The target was the YchJ-like middle NTF2-like domain-containing protein from Flavobacteriaceae.

Target sequence: MECPCGSEHKLADCCMPFLQGSQYPTTAEALMRSRYTAYVVANAKYLIDTTHPRTRHLYSKKSILQWASENQWLRLEIESASALQIVFRAYFKDAKGQDHQHYENSTFEFLGEKLYYVSGTFEE

Starting nanobody, numbered sequentially along the chain: QVQLVESGGGLVQAGGSLRLSCTASGYTFSKSIVAWYRQAPGKERELVAAIVGYFLINYADSVKGRFTISRDNTKNTVSLQMDSLKPEDTAVYYCNAFDSKYKKGNGGHFWGQGTQVTVSS

Predicted complex (target, then binder):
């Protein structure tokens, strides 16, 4: 099965090791792709655990789970990638069948040796 | 220069309602996370409510069902409707915008000066 993140690799060889906790992403792009896949599979715990402790309180596991579960995730497009910043669009269909896109300019930070999602801005 | 200005605080009896408002200048609320925090005397500042992106809303457990955060992008304002107020809600309430692209100096946060809410028994 291909990975939902759009990497053209199998899920088992792409995001699944990260979601299962056997490996940890070492680049912002890998971390962001694994977090997108976590939305597709409604893994809210992974999304909270990969959010930087200084911003983690801004996010609700329950709200993330509800949003991830209510939508049909269609694809991920990465528009630019750097060491600590990823610009992307995620395309999804809501419960009423309407198409949407989520734009985000995401920021990442190290805490020790691990890279974490901090937050982003949501308009171009 | 970014400025956040709160209004709508005051004195109210328990069971009453207040609506706080926050208007931004020099920054557009729709771009970032927007939130209300509060700080009671002798306590640490705590998150009350946040709007994260378009769809995610987070409330502190102590205010769920009583408080409602909303954003009006046409007026560049964030509001906090506070119903069924209790004496324990007495605090200074702060409007906040968080933009993770800003430099470490402010940690990415922009704060208003705060508005006092006092709930009498």
């Amino acid at each position: 099965m291909e990975c939902p993140c759009g990497s053209e690799h199998k899920l088992a060889d792409c995001c699944m090791p990260f979601l299962q906790g056997s490996q940890y992403p070492t680049t912002a792009e890998a971390l962001m792709r694994s977090r997108y896949t976590a939305y597709v599979v409604a893994n809210a715990k992974y999304l909270i655990d990969t959010t930087h402790p200084r911003t983690r309180h801004l996010y609700s596991k329950k709200s993330i789970l509800q949003w991830a579960s209510e939508n049909q995730w269609l694809r991920l497009e990465i528009e630019s990638a750097s060491a600590l910043q990823i610009v992307f669009r995620a395309y999804f269909k809501d419960a009423k069948g309407q198409d949407h896109q989520h734009y985000e300019n995401s920021t990442f930070e190290f805490l020790g040796e691990k890279l974490y999602y901090v937050s982003g801005t949501f308009e171009e | 220069q970014v400025q956040l200005v709160e209004s709508g605080g005051g004195l109210v009896q328990a069971g009453g309602s207040l609506r706080l408002s926050c208007t931004a200048s020099g920054y557009t609320f729709s771009k970032s996370i927007v939130a209300w925090y509060r700080q009671a005397p002798g306590k640490e500042r705590e998150l009350v409510a946040a709007i994260v992106g378009y769809f995610l809303i987070n409330y502190a457990d102590s205010v769920k069902g009583r408080f409602t955060i909303s954003r009006d992008n046409t007026k560049n304002t964030v509001s906090l409707q506070m119903d069924s107020l209790k004496p324990e809600d007495t605090a200074v309430y702060y409007c906040n915008a968080f933009d993770s692209k800003y430099k470490k100096g402010n940690g990415g946060h922009f704060w208003g000066q705060g508005t006092q809410v006092t709930v009498s028994s």

All structures and binding effects here came from computation, not measurement.

The model said Y54→F, in the binder's CDR2, left the interface about as strong as before. The tyrosine had hydrogen bonded to the backbone of target F122, whereas phenylalanine only grazed F122 and H102. The hydroxyl was apparently dispensable, and the starting design remained the parent sequence.

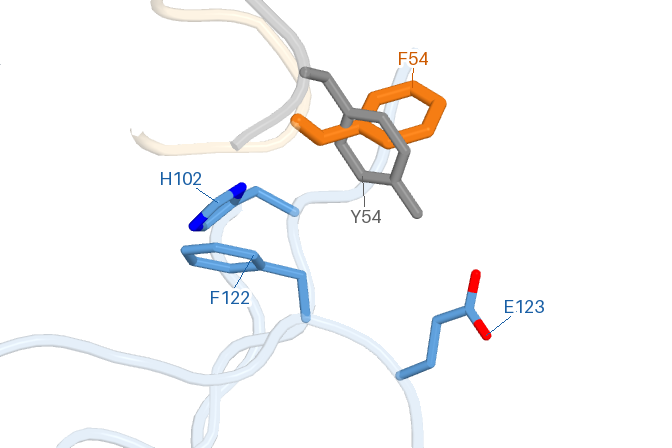
Y54→F near target H102, F122 and E123, with the old side chain gray, the new one orange and target residues blue. The close-ups each come from a single predicted structure, whose polar contacts are dashed; the discussion ignores those that don't recur across predictions.

Benchmarked against the parent sequence, the CDR3 mutant F98→Q/K101→T ranked far lower for predicted binding. F98 had rested on target T55, V118 and S119, while K101 made only glancing contacts. The mutant could not be placed reliably on the target. Losing the aromatic ring was the likelier cause, but the pair could not establish that.

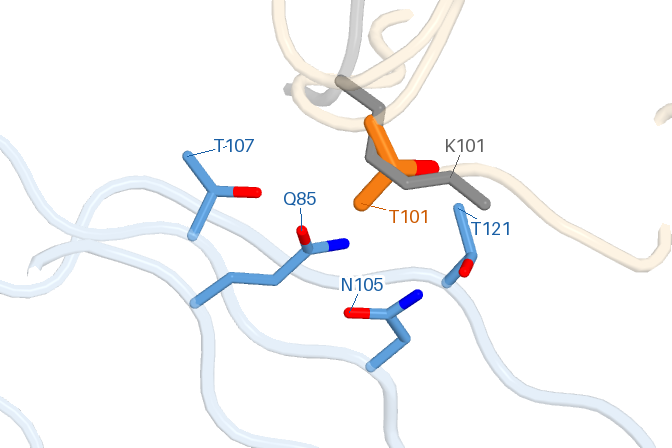
K101→T with target Q85, N105, T107 and T121.

I33→L in CDR1 gave a large predicted affinity loss. Isoleucine had packed against L58 in a target helix, and with leucine no convincing complex emerged. The two are equally large and similarly hydrophobic, so the position of the branch probably mattered.

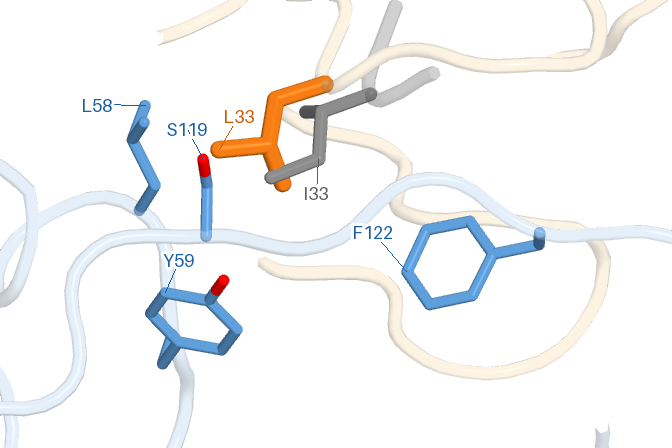
I33→L with target L58, Y59, S119 and F122.

With S30→D in CDR1, the binder was expected to fall far short of the parent sequence. Serine had hydrogen bonded to target E123, and the mutant's binding mode was uncertain. A negative charge beside the target's acidic tail, E123 and E124, was plausibly repelled.

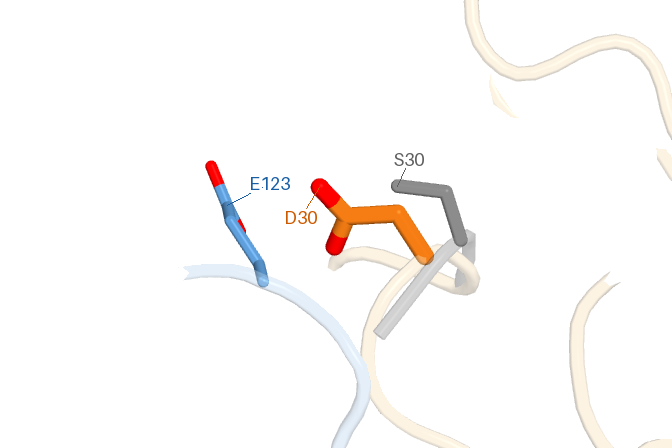
S30→D beside target E123.

According to the model, S32→H/G53→S greatly strengthened the interface. Both original residues had only brushed the target's F122. Now H32 in CDR1 lay against target T121 and S53 in CDR2 against F122, while binder V52 picked up target L58. The larger side chains seemed to fill space along this strand, though neither swap could be credited separately. This mutant became the parent sequence.

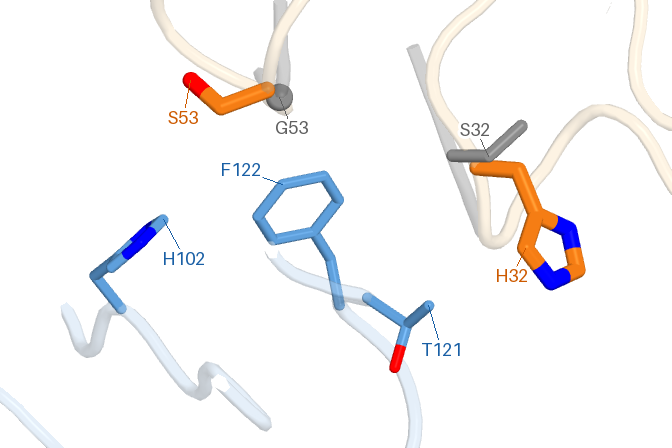
S32→H/G53→S with target H102, T121 and F122.

V52→L in CDR2 ranked level with the new parent sequence for predicted binding. Either side chain covered target L58 and Y59, and nearby contacts shifted a little. This hydrophobic spot evidently had room for another carbon without rewarding it, so valine stayed.

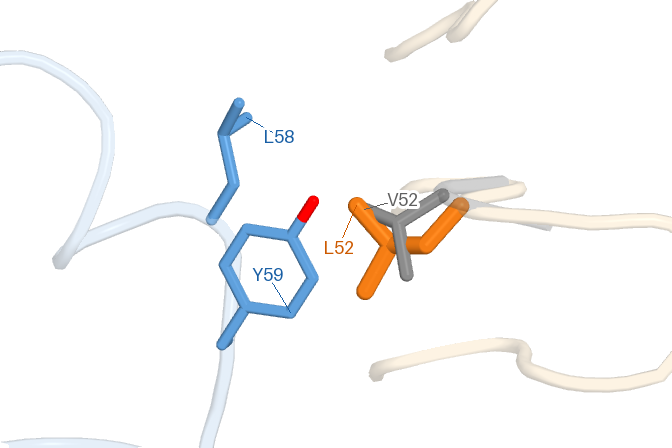
V52→L against target L58 and Y59.

For A50→I in CDR2, predicted affinity dropped sharply. Alanine had just reached target L58, and the isoleucine mutant gave no trustworthy pose. That light contact probably did not mean there was space for a bulky, branched side chain.

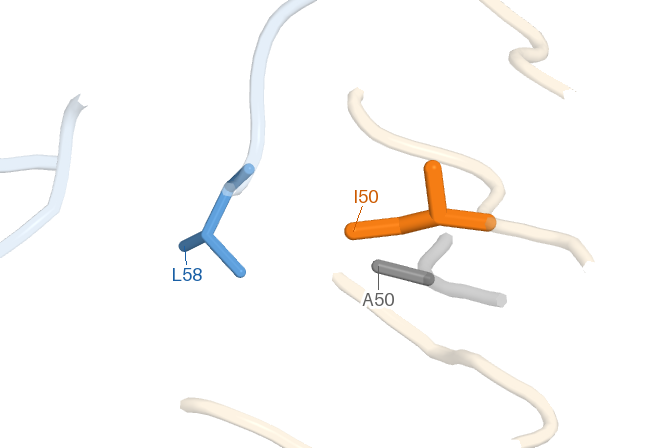
A50→I near target L58.

Carrying K31→G in CDR1, the binder was predicted to outbind the parent sequence. Lysine's packing against target E123 disappeared, but the backbone-to-backbone hydrogen bond with target F122 survived. The useful part of this residue seemed to be its main chain, which glycine may have let settle more comfortably. The swap was carried forward.

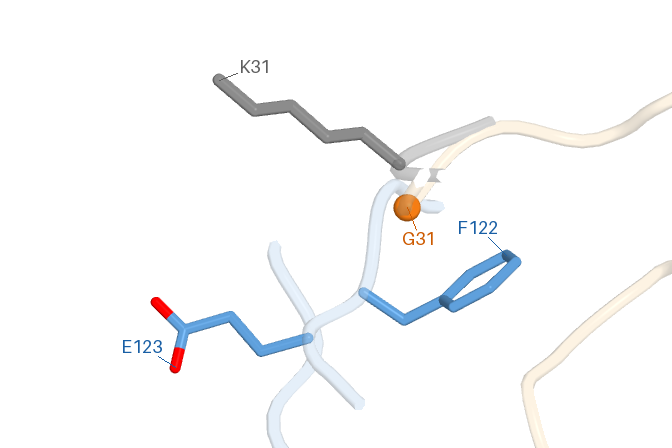
K31→G beside target F122 and E123.

The model said F98→Q on its own severely weakened the interface. Glutamine gave up the ring's contacts with target T55, V118 and S119 and merely skimmed L58. Binder K103 also lost its salt bridge to target E109. A flexible, polar side chain was apparently a poor substitute for a broad hydrophobic one, which could also account for the earlier double mutant.

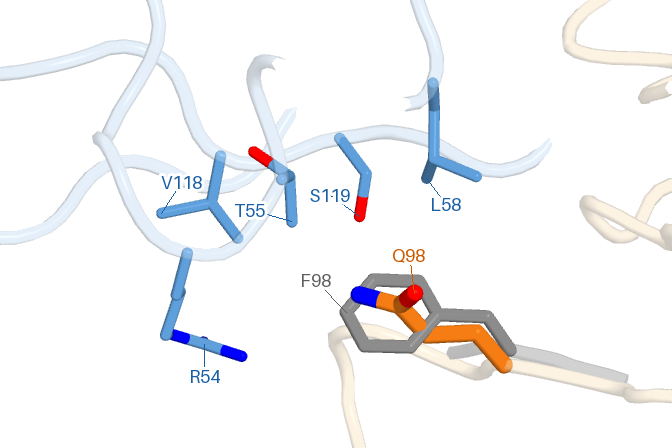
F98→Q with target R54, T55, L58, V118 and S119.

Against the parent sequence, H32→N/V52→L ranked much lower for computed binding. Leucine still covered target L58 and Y59, but asparagine hardly reached T121, where histidine had packed. Binder L47 and N58 also lost packing on target H57 and S60, respectively. Since V52→L had been neutral in an earlier background, suspicion fell on the loss of the histidine ring.

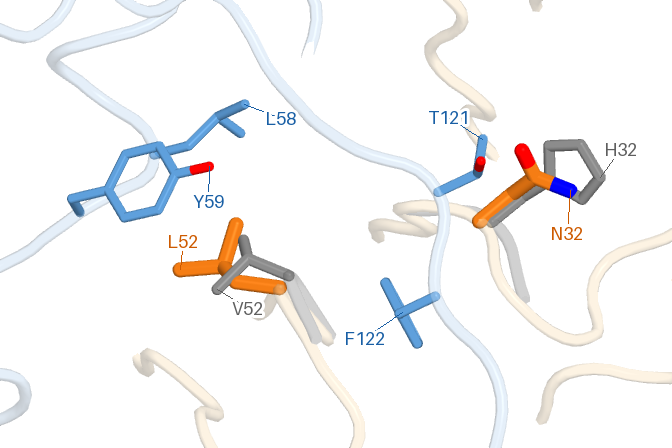
H32→N/V52→L with target L58, Y59, T121 and F122.

S100→N in CDR3 came out at predicted affinity parity. Serine had hydrogen bonded to target T107 and S119, while asparagine bonded to target R54 and E109 and leaned on V118. One set of polar partners seemed to be worth about as much as the other, and serine was retained.

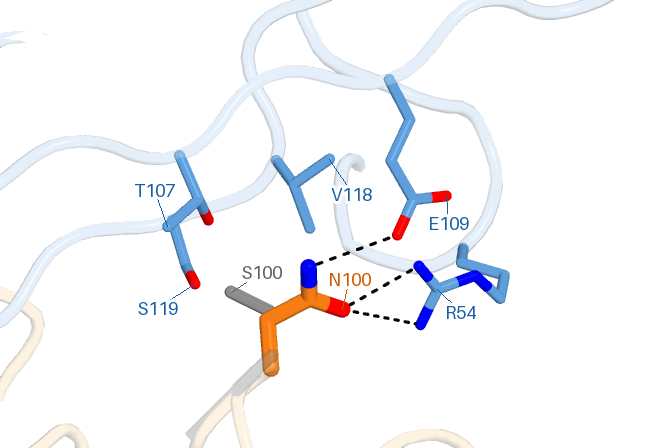
S100→N among target R54, T107, E109, V118 and S119.

With F55→H in CDR2, the binder was expected to track the parent sequence closely. Histidine kept phenylalanine's contacts with target W67 and H102 but lost F92, and the backbone of binder I57 gained a hydrogen bond to target S63. A more polar ring seemed adequate in this aromatic patch, but the swap was not adopted.

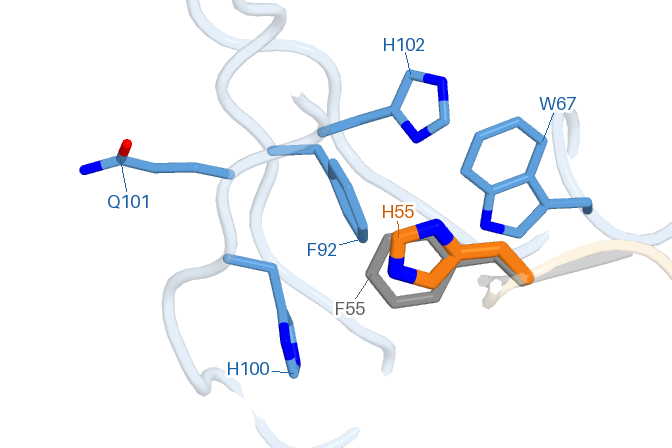
F55→H with target W67, F92, H100, Q101 and H102.

In the model, Y54→R strengthened the interface. Tyrosine had by now been packing on target F122 and E124. Arginine kept only E124, and the backbone of binder G31 gained a hydrogen bond to that same glutamate. A positive charge plausibly suited the acidic tail better than either neutral ring, although the arginine formed no salt bridge itself. This became the parent sequence.

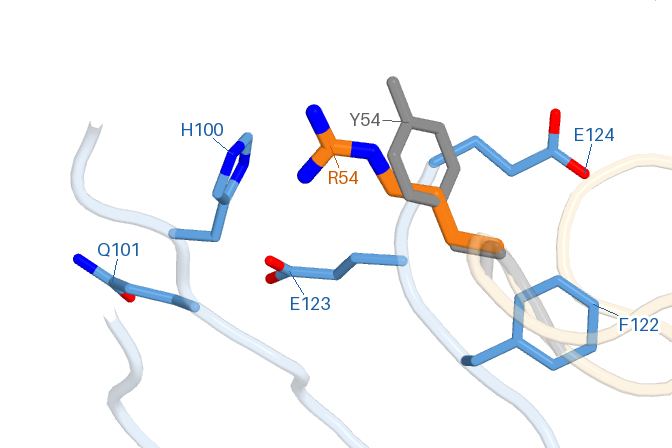
Y54→R with target H100, Q101, F122, E123 and E124.

Compared with that parent sequence, D99→L in CDR3 ranked lower for predicted binding. Aspartate had only grazed target T121, and leucine made no lasting contact. The contacts did not explain the drop, though aspartate may have helped shape the loop.

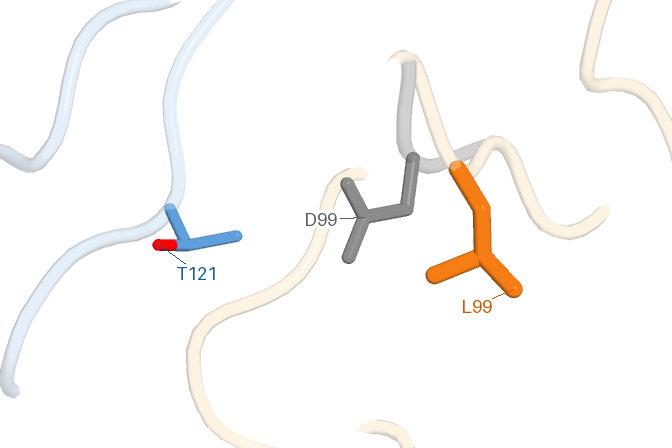
D99→L near target T121.

S30→A left predicted affinity about unchanged. By this stage binder S30 was only brushing target E124, and alanine did the same. The hydroxyl looked unnecessary here, which fitted the idea that aspartate had suffered from its charge. The parent sequence stood.

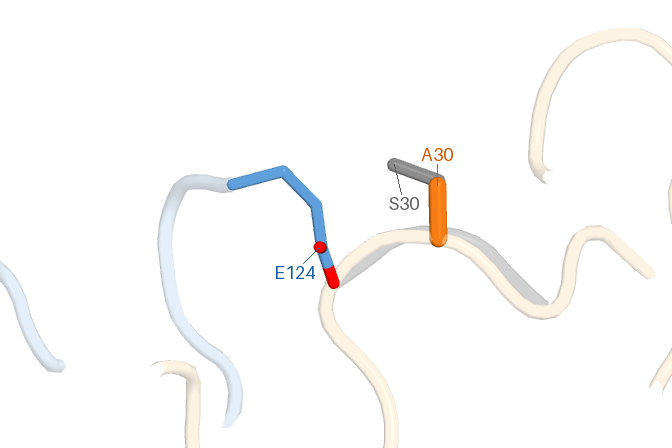
S30→A near target E124.

A binder with F55→V/F98→D was predicted to underperform the parent sequence badly. Valine held on to target W67 but lost F92, H100 and H102. Aspartate left F98's patch and only skirted target G120 and T121, while binder I33 and S100 lost their hold on target L58 and T107, respectively. Given the F98→Q result, position 98 could have explained this alone, so valine's cost remained unknown.

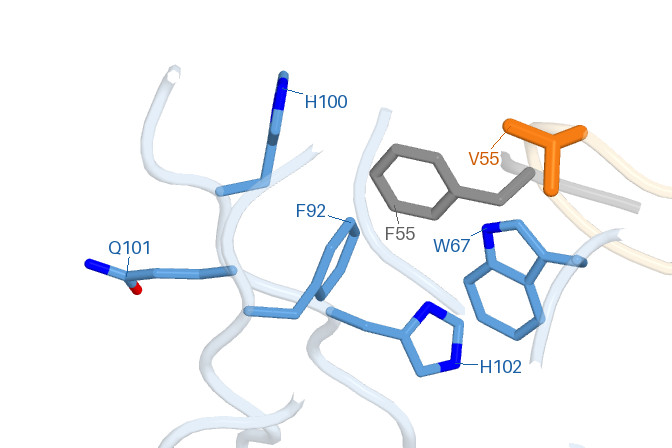
F55→V with target W67, F92, H100, Q101 and H102.

The model said G31→V/D99→L greatly weakened the interface. Neither new residue kept steady contact with the target. Glycine's backbone hydrogen bonds to target F122 and E124 vanished, and binder R54 and R71 both lost their contacts with E124. The drop exceeded that of D99→L alone, suggesting that a branched residue at 31 disturbed the backbone pairing. Neither swap was kept.

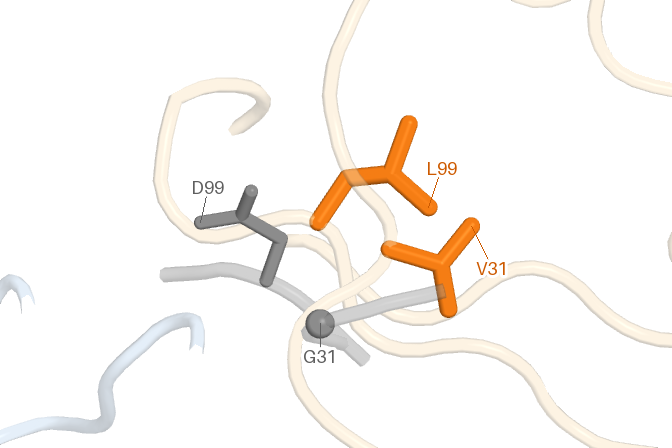
G31→V/D99→L, with the old binder laid onto the new pose and no target residue close enough to draw.

The best design overall was K31→G/S32→H/G53→S/Y54→R. It ranked far above the start for predicted binding, with a confidently modelled interface.

Its sequence: QVQLVESGGGLVQAGGSLRLSCTASGYTFSGHIVAWYRQAPGKERELVAAIVSRFLINYADSVKGRFTISRDNTKNTVSLQMDSLKPEDTAVYYCNAFDSKYKKGNGGHFWGQGTQVTVSS

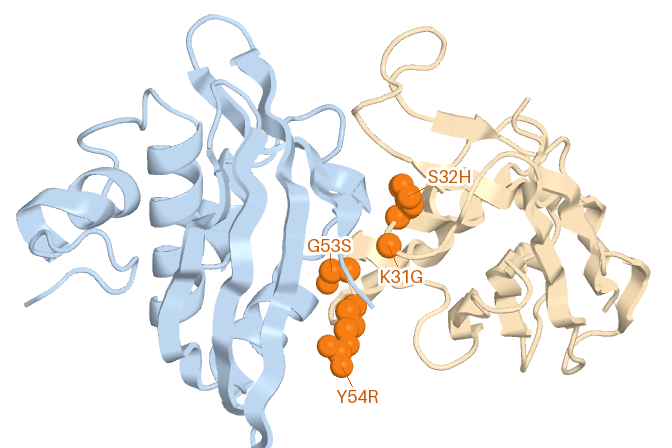
The whole final complex, with the target pale blue, the binder pale orange and side chains that differ from the start as orange spheres.

For this target, the predictions favored a hydrophobic center with a close fit. That meant binder F98 on target T55, V118 and S119, and isoleucine at 33, a small residue at 50 and valine or leucine at 52 around target L58. A ring at binder 55, either phenylalanine or histidine, suited target W67 and H102. Binder Y37, L47 and N58 also held the target's H57–L58 stretch, and K103 paired with target E109, though these were never varied.

Along the target's T121 to E124, the predictions favored glycine at binder 31 for backbone pairing, histidine at 32 together with serine at 53, and arginine at 54 beside the acidic tail, where framework R71 supplied a salt bridge. Binder position 30 accepted serine or alanine, and 100 accepted serine or asparagine. The predictions argued against an acid at 30, a polar replacement for F98, extra bulk at 50 and leucine at 33 or 99. Valine at 31 and asparagine at 32 also looked unfavorable, though each was tested only alongside another swap.